Interviewer: The target is a viral recombinase family protein: MKVKYVRVSLKKEATRQHFTDFVFDESMIGVDDLHIITREGFVTVNHLSRDGTRQGKTWPASSVQEITTIL

The starting minibinder is: SKRLSEQLSEAFDLGPLTAGERDAAIARYEEIAEKLAGVKDAPDPEYYQDAAQHLDAEAAALKRGGPPGEVLSAEQREEIKRIVAEHVDPLLQ

Structure prediction before any mutation:
């Protein structure tokens, strides 16, 4: 799903993560064509980066507490 | 000139921002994020990449006219200041 903004908040029990909230926004440097994908027990955020490659992050859905999007 | 860790601290501590202060904070966050993303001689390079991503997100919040501190907690800000002082400031000799 194409979005202009996404915030992925992780559960506290995901203690292996240094950060528990991840914000991606098309106003960010190096973030274009931003997508969130939820399927088969995973949440993926990816985007087109400045160098023309797609980059992003993936989390187990069981680790995610909340997802907020702006279209 | 001041160390980037000190400039980061000042940007984090600003109250209501003028347009000039907002632009300066945006530029500082993005410069520091670029340097953090380039850290390679550390045991956990994903940590520095994640820190850089969070600073870019704070900069984006300011670009949207949002308040400072939307992305990072006070504890995370102190931690990012520490790693900037350790890994970024020495690059600016």
């Amino acid at each position: 799903m194409k979005v202009k903004y996404v915030r992925v908040s992780l559960k506290k029990e995901a203690t292996r993560q240094h950060f528990t909230d991840f914000v991606f926004d098309e106003s960010m440097i190096g973030v274009d064509d931003l997508h969130i994908i939820t399927r088969e027990g995973f949440v993926t955020v990816n985007h087109l980066s400045r160098d023309g490659t797609r980059q992003g992050k993936t989390w187990p859905a069981s680790s995610v507490q909340e997802i907020t999007t702006i279209l | 000139s001041k160390r980037l860790s000190e400039q980061l601290s000042e940007a984090f501590d600003l109250g209501p921002l003028t347009a000039g202060e907002r632009d300066a904070a945006i530029a500082r966050y993005e410069e520091i994020a670029e340097k953090l993303a380039g850290v390679k001689d550390a045991p956990d390079p994903e940590y520095y990449q994640d820190a850089a991503q969070h600073l870019d997100a704070e900069a984006a919040a300011l670009k949207r006219g949002g308040p400072p501190g939307e992305v990072l907690s006070a504890e995370q800000r102190e931690e990012i200041k520490r790693i900037v002082a350790e890994h970024v400031d020495p690059l600016l000799q």

Designer: Every structure and binding outcome here is predicted from modelled complexes, not measured.

Interviewer: The first mutant has alanine in place of His54 and lysine in place of Arg64. On the target, the histidine touches Phe19, Phe22 and the Asp21 backbone, and the arginine meets Tyr5 and Asp25. Is binding poorer, as my colleague thinks?

Designer: No, predicted binding is comparable, so the starting sequence remains the working design. Ala54 makes no lasting contact, Lys64 keeps the salt bridge to target Asp25, and the binder's Glu70 backbone gains a hydrogen bond to target Arg7, perhaps compensating.

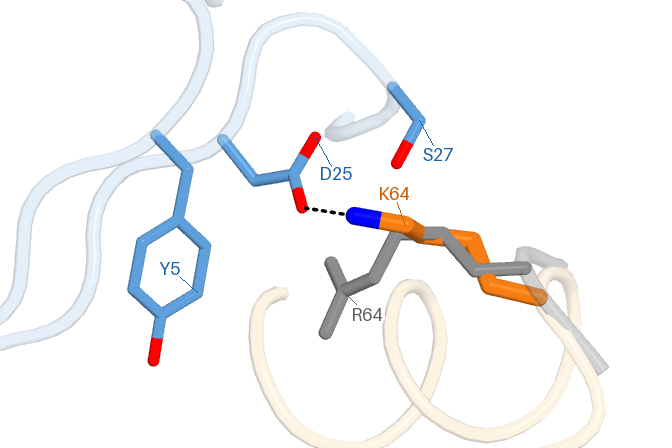
Lysine (orange) in place of Arg64 (gray), with target Tyr5, Asp25 and Ser27 in blue. In every panel, a dashed line is a polar contact in that particular model; only those that persist from model to model count as bonds in the text.

Interviewer: Binder Asp50 lies against target Phe19 and Phe22 and pairs with target Lys57. With glutamate in its place, is the complex more or less stable?

Designer: Less stable, in the prediction, with no reliable placement of the binder. The charge is unchanged, so the extra length probably fits poorly.

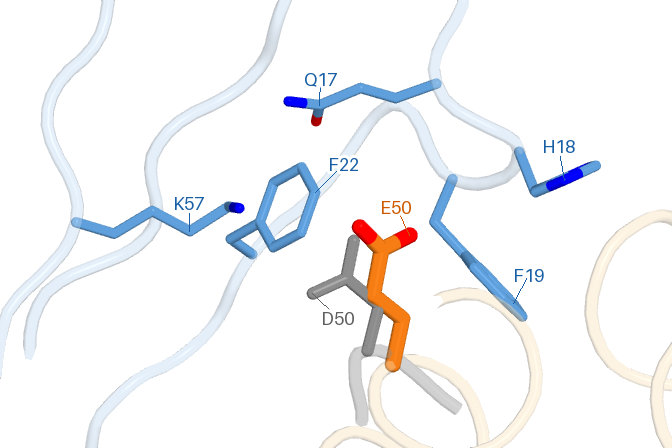
Glutamate in place of Asp50, with target Phe19, Phe22 and Lys57.

Interviewer: Before I order tryptophan in place of Glu30 and lysine in place of Ala57, do they hurt? The glutamate touches target Ile29, the alanine target Val23 and Met28.

Designer: Yes, predicted binding suffers badly, and the pose is uncertain. Lysine may force bulk and charge into a hydrophobic spot, though either mutation could be responsible.

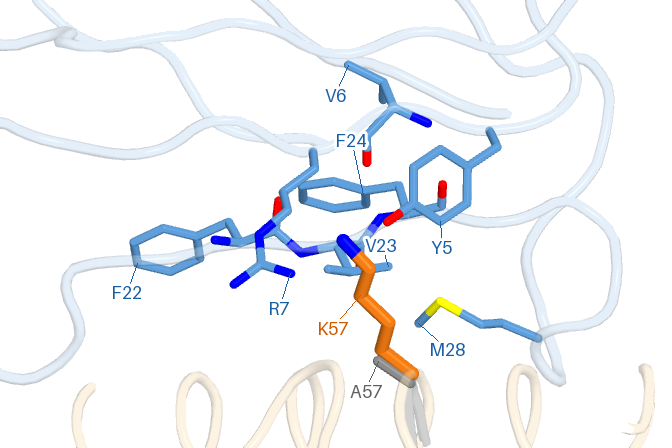
Lysine in place of Ala57, overlaid on the earlier pose, with target Val23 and Met28.

Interviewer: My colleague expects poorer binding with valine in place of His54 and tryptophan in place of Gln76. Both originals touch target Phe19. Do you agree?

Designer: Yes, it is predicted to be far poorer. No convincing arrangement emerges, so contacts cannot tell us why.

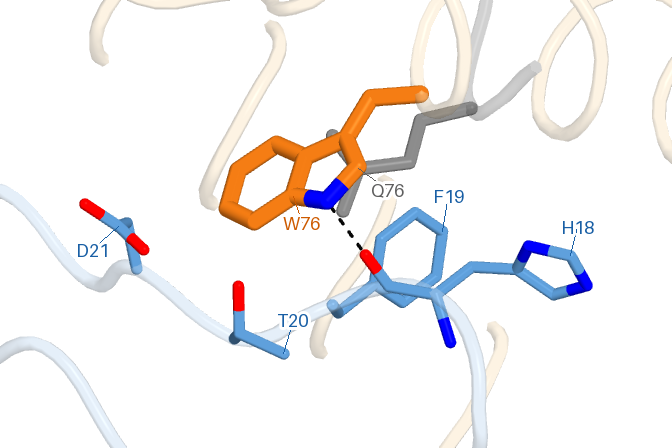
Tryptophan in place of Gln76, with target His18, Phe19, Thr20 and Asp21.

Interviewer: Would asparagine in place of Gln76, beside target Phe19, make the complex more or less stable?

Designer: More stable, as modelled, and this becomes the working design. Asn76 keeps that contact and adds a hydrogen bond to the target's His18 backbone. The shorter side chain probably positions its amide better.

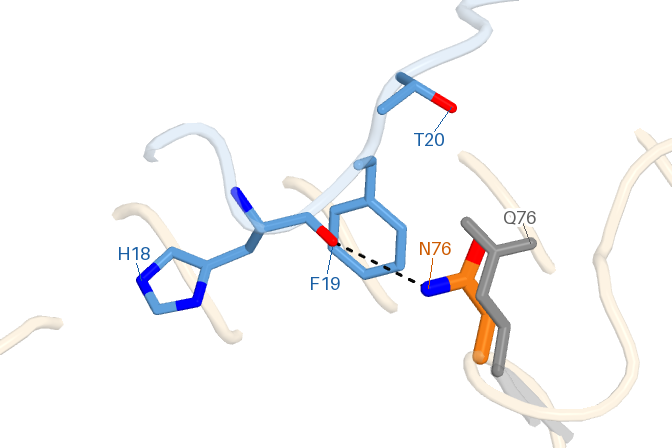
Asparagine in place of Gln76, with target His18, Phe19 and Thr20.

Interviewer: Is there harm in asparagine in place of Asp44 plus methionine in place of Lys63? The aspartate grazes target His18, and the lysine hydrogen-bonds to the target's Ser27 backbone.

Designer: Yes, computed binding drops sharply. Methionine's side chain cannot donate that bond, Asn44 has no persistent partner, and binder Asn76 loses its new hydrogen bond. These polar losses may add up.

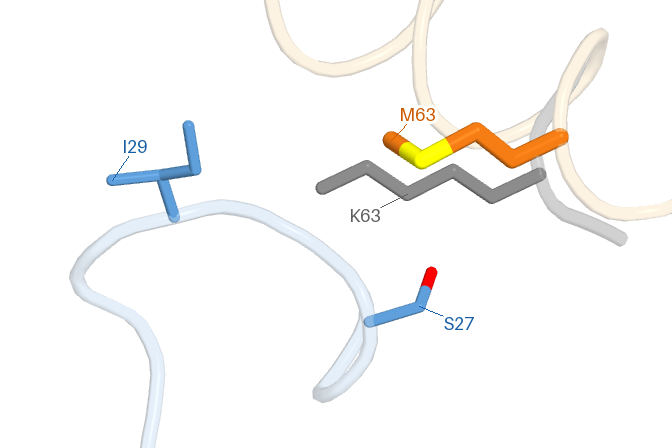
Methionine in place of Lys63, with target Ser27 and Ile29.

Interviewer: Take just tyrosine in place of Asp44, in the loop brushing target His18. Is binding weaker, as my colleague suspects?

Designer: Yes, it is predicted to weaken. Tyrosine finds no stable contact, although the binder's Val71 backbone gains a bond to target Arg7. A small acidic residue may suit the histidine better.

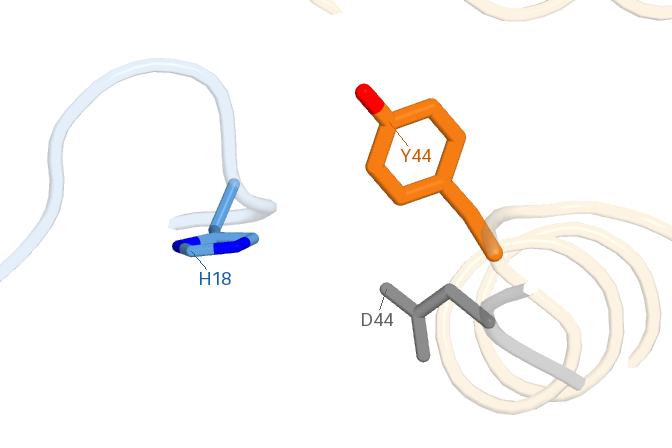
Tyrosine in place of Asp44, with target His18.

Interviewer: What happens to stability with lysine in place of Ala25 and tyrosine in place of Asp56? The alanine has no regular contact, and the aspartate skims target Met28 and Ile29.

Designer: The modelled complex is far more stable, and both mutations join the working design. Tyr56 rests on target Ile29, and binder Glu34 gains a salt bridge to target Arg50. An aromatic ring plausibly suits that hydrophobic patch better than a carboxylate. Lys25 stays off the target, but its contribution cannot be separated.

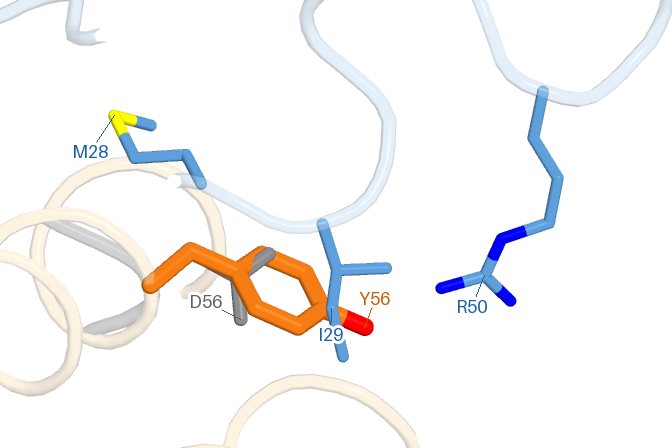
Tyrosine in place of Asp56, with target Met28, Ile29 and Arg50.

Interviewer: Before I order phenylalanine in place of His54, which still meets target Phe19, Phe22 and Asp21, does it hurt?

Designer: Yes, predicted binding suffers. The ring touches target Phe19 and Asp21 but loses Phe22 and the backbone hydrogen bond. Since the alanine-containing mutant tolerates such losses, the larger ring may also fit awkwardly.

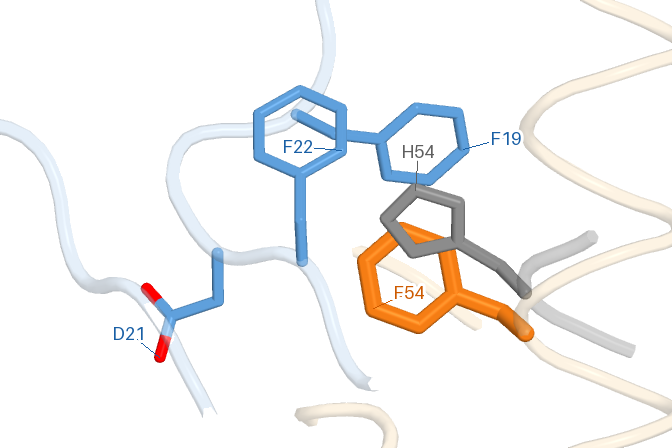
Phenylalanine in place of His54, with target Phe19, Asp21 and Phe22.

Interviewer: Binder Gln53 hydrogen-bonds to the target's Val23 backbone and touches its Met28. My colleague thinks histidine in its place weakens binding. Does it?

Designer: No, computed binding is comparable, and the working design keeps glutamine. Histidine preserves both interactions and also reaches target Phe24, which apparently adds little.

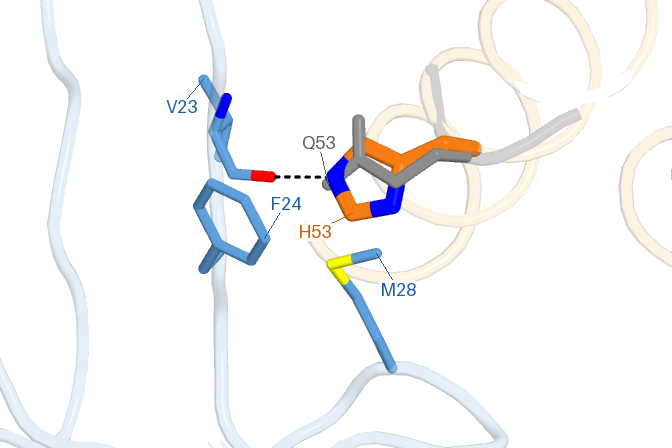
Histidine in place of Gln53, with target Val23, Phe24 and Met28.

Interviewer: Is the complex more or less stable with leucine in place of Glu70 and arginine in place of Leu72? In this loop, the glutamate's backbone bonds to target Arg7, and Leu72 leans on target Phe19.

Designer: Much less stable, by prediction. Leu70 only grazes target Arg7 and Val23, and Arg72 holds nothing steadily. Together they probably unseat the loop.

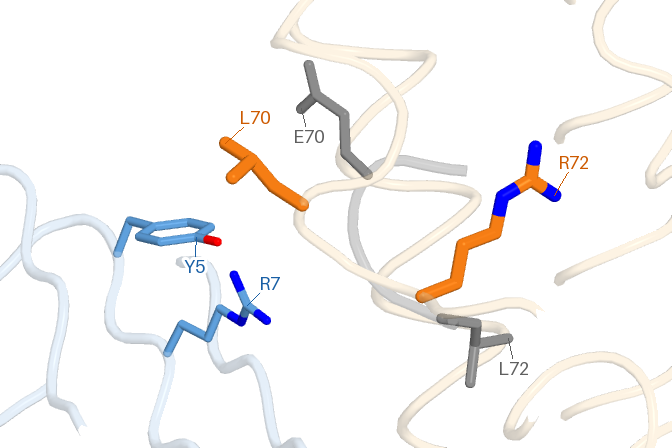
Leucine and arginine in place of Glu70 and Leu72, with target Tyr5 and Arg7 and the old binder overlaid on the new pose.

Interviewer: Would aspartate in place of His54, against target Phe19, Phe22 and Asp21, cost us binding?

Designer: Yes, the predicted loss is large. Asp54 merely brushes target Phe19 and Asp21, and neighbours on its helix lose packing. A negative charge is probably unwelcome beside aromatic rings and another aspartate.

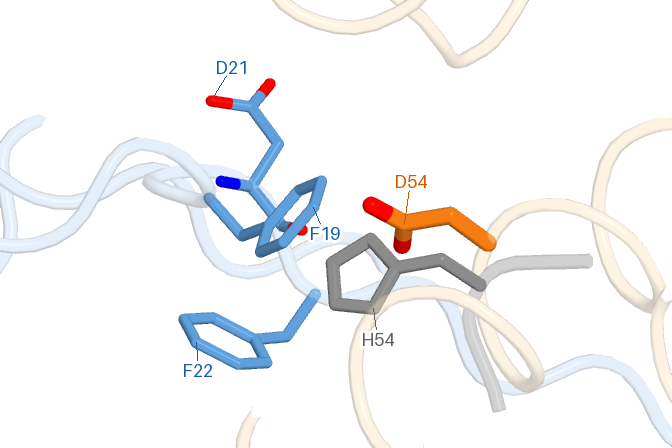
Aspartate in place of His54, with target Phe19, Asp21 and Phe22.

Interviewer: My colleague expects weaker binding from isoleucine in place of Ala57, which sits against target Val23 and Met28. Your opinion?

Designer: The prediction agrees: far weaker, with no dependable pose. Isoleucine is hydrophobic, so size is the likely problem, which also fits the earlier mutant with lysine here.

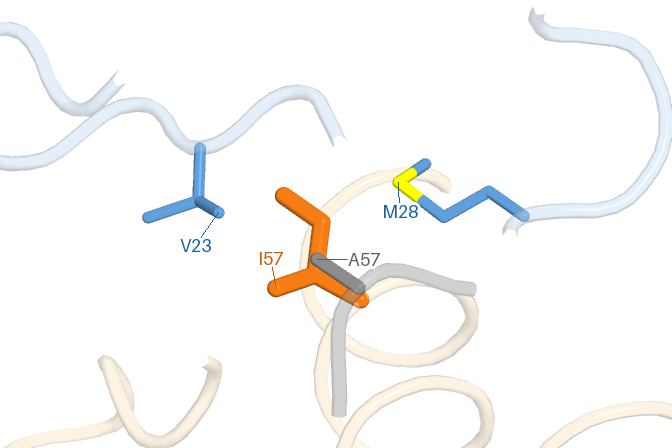
Isoleucine in place of Ala57, with target Val23 and Met28.

Interviewer: Does tyrosine in place of Leu72, on target Phe19, raise or lower stability?

Designer: It greatly lowers computed stability. Tyrosine fails to settle on the target, and the binder's Glu70 backbone lets go of target Arg7. Like arginine, it may be too large and polar here.

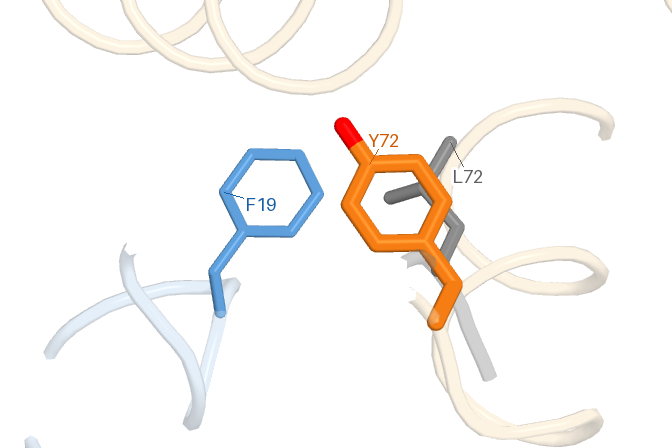
Tyrosine in place of Leu72, with target Phe19.

Interviewer: Suppose I order glutamine in place of His54 and leucine in place of Val71. The histidine meets target Phe19, Phe22 and Asp21, the valine target Val23. Does binding suffer?

Designer: Yes, severely, in the model. Gln54 keeps the backbone bond but loses target Phe22, while Leu71 additionally touches target Asp21. The links to target Arg7 and Arg50 disappear, suggesting a shift that either mutation could cause.

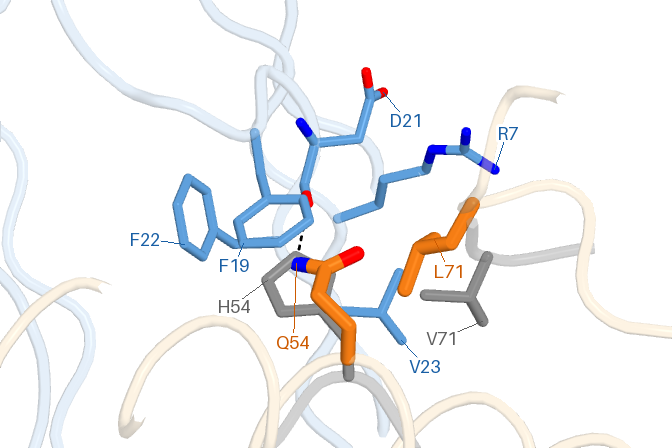
Glutamine and leucine in place of His54 and Val71, with target Arg7, Phe19, Asp21, Phe22 and Val23.

Interviewer: Consider tryptophan in place of Glu46, which pairs with target Lys57, and valine in place of Asn76, which meets target His18 and Phe19. Is binding poorer, as my colleague believes?

Designer: Yes, it is expected to be far poorer. Trp46 loses the salt bridge, and Val76 still touches target Phe19 but lacks the hydrogen-bonding amide. Either loss could matter.

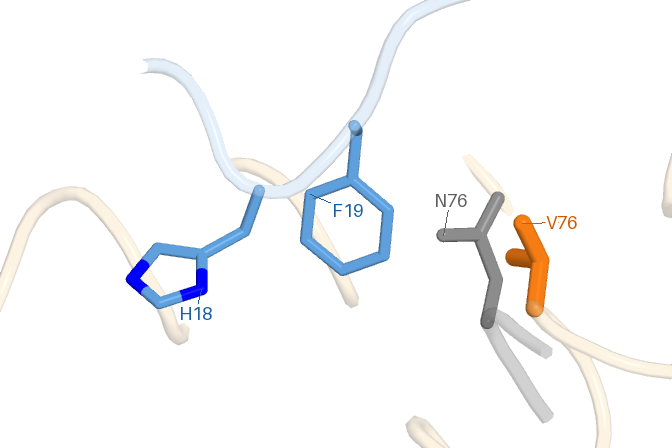
Valine in place of Asn76, with target His18 and Phe19.

Interviewer: Which design comes out best?

Designer: The one with lysine in place of Ala25, tyrosine in place of Asp56 and asparagine in place of Gln76. Its interface is confidently modelled, and it is predicted to bind far better than the start: SKRLSEQLSEAFDLGPLTAGERDAKIARYEEIAEKLAGVKDAPDPEYYQDAAQHLYAEAAALKRGGPPGEVLSAENREEIKRIVAEHVDPLLQ

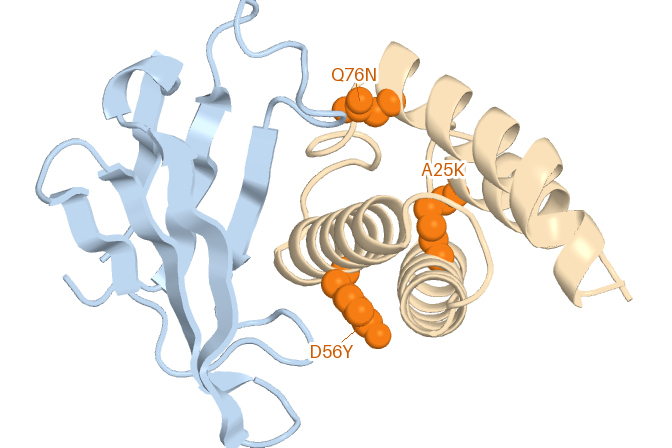
The final complex, with the target pale blue, the binder pale orange and the mutated side chains as orange spheres.

Interviewer: What does this target want from a binder?

Designer: The predictions favor covering its hydrophobic patches with closely fitted side chains. Binder Tyr47, Asp50, His54, Leu72, Asn76 and Ile80 surround target Phe19. Small alanines at binder positions 57 and 60 lie against target Met28, binder Val71 covers target Val23, and aromatic Tyr56, introduced alongside Lys25, covers target Ile29.

They also favor hydrogen-bond donors at binder positions 53, 63 and 76 facing the target's backbone, and complementary charges: binder Glu46 and Asp50 for target Lys57, binder Glu34 for target Arg50, and a positive residue at 64 for target Asp25.

On the binder, they disfavor bulk at 57, a longer acid at 50, aspartate or phenylalanine at 54, and tyrosine at 44 or 72.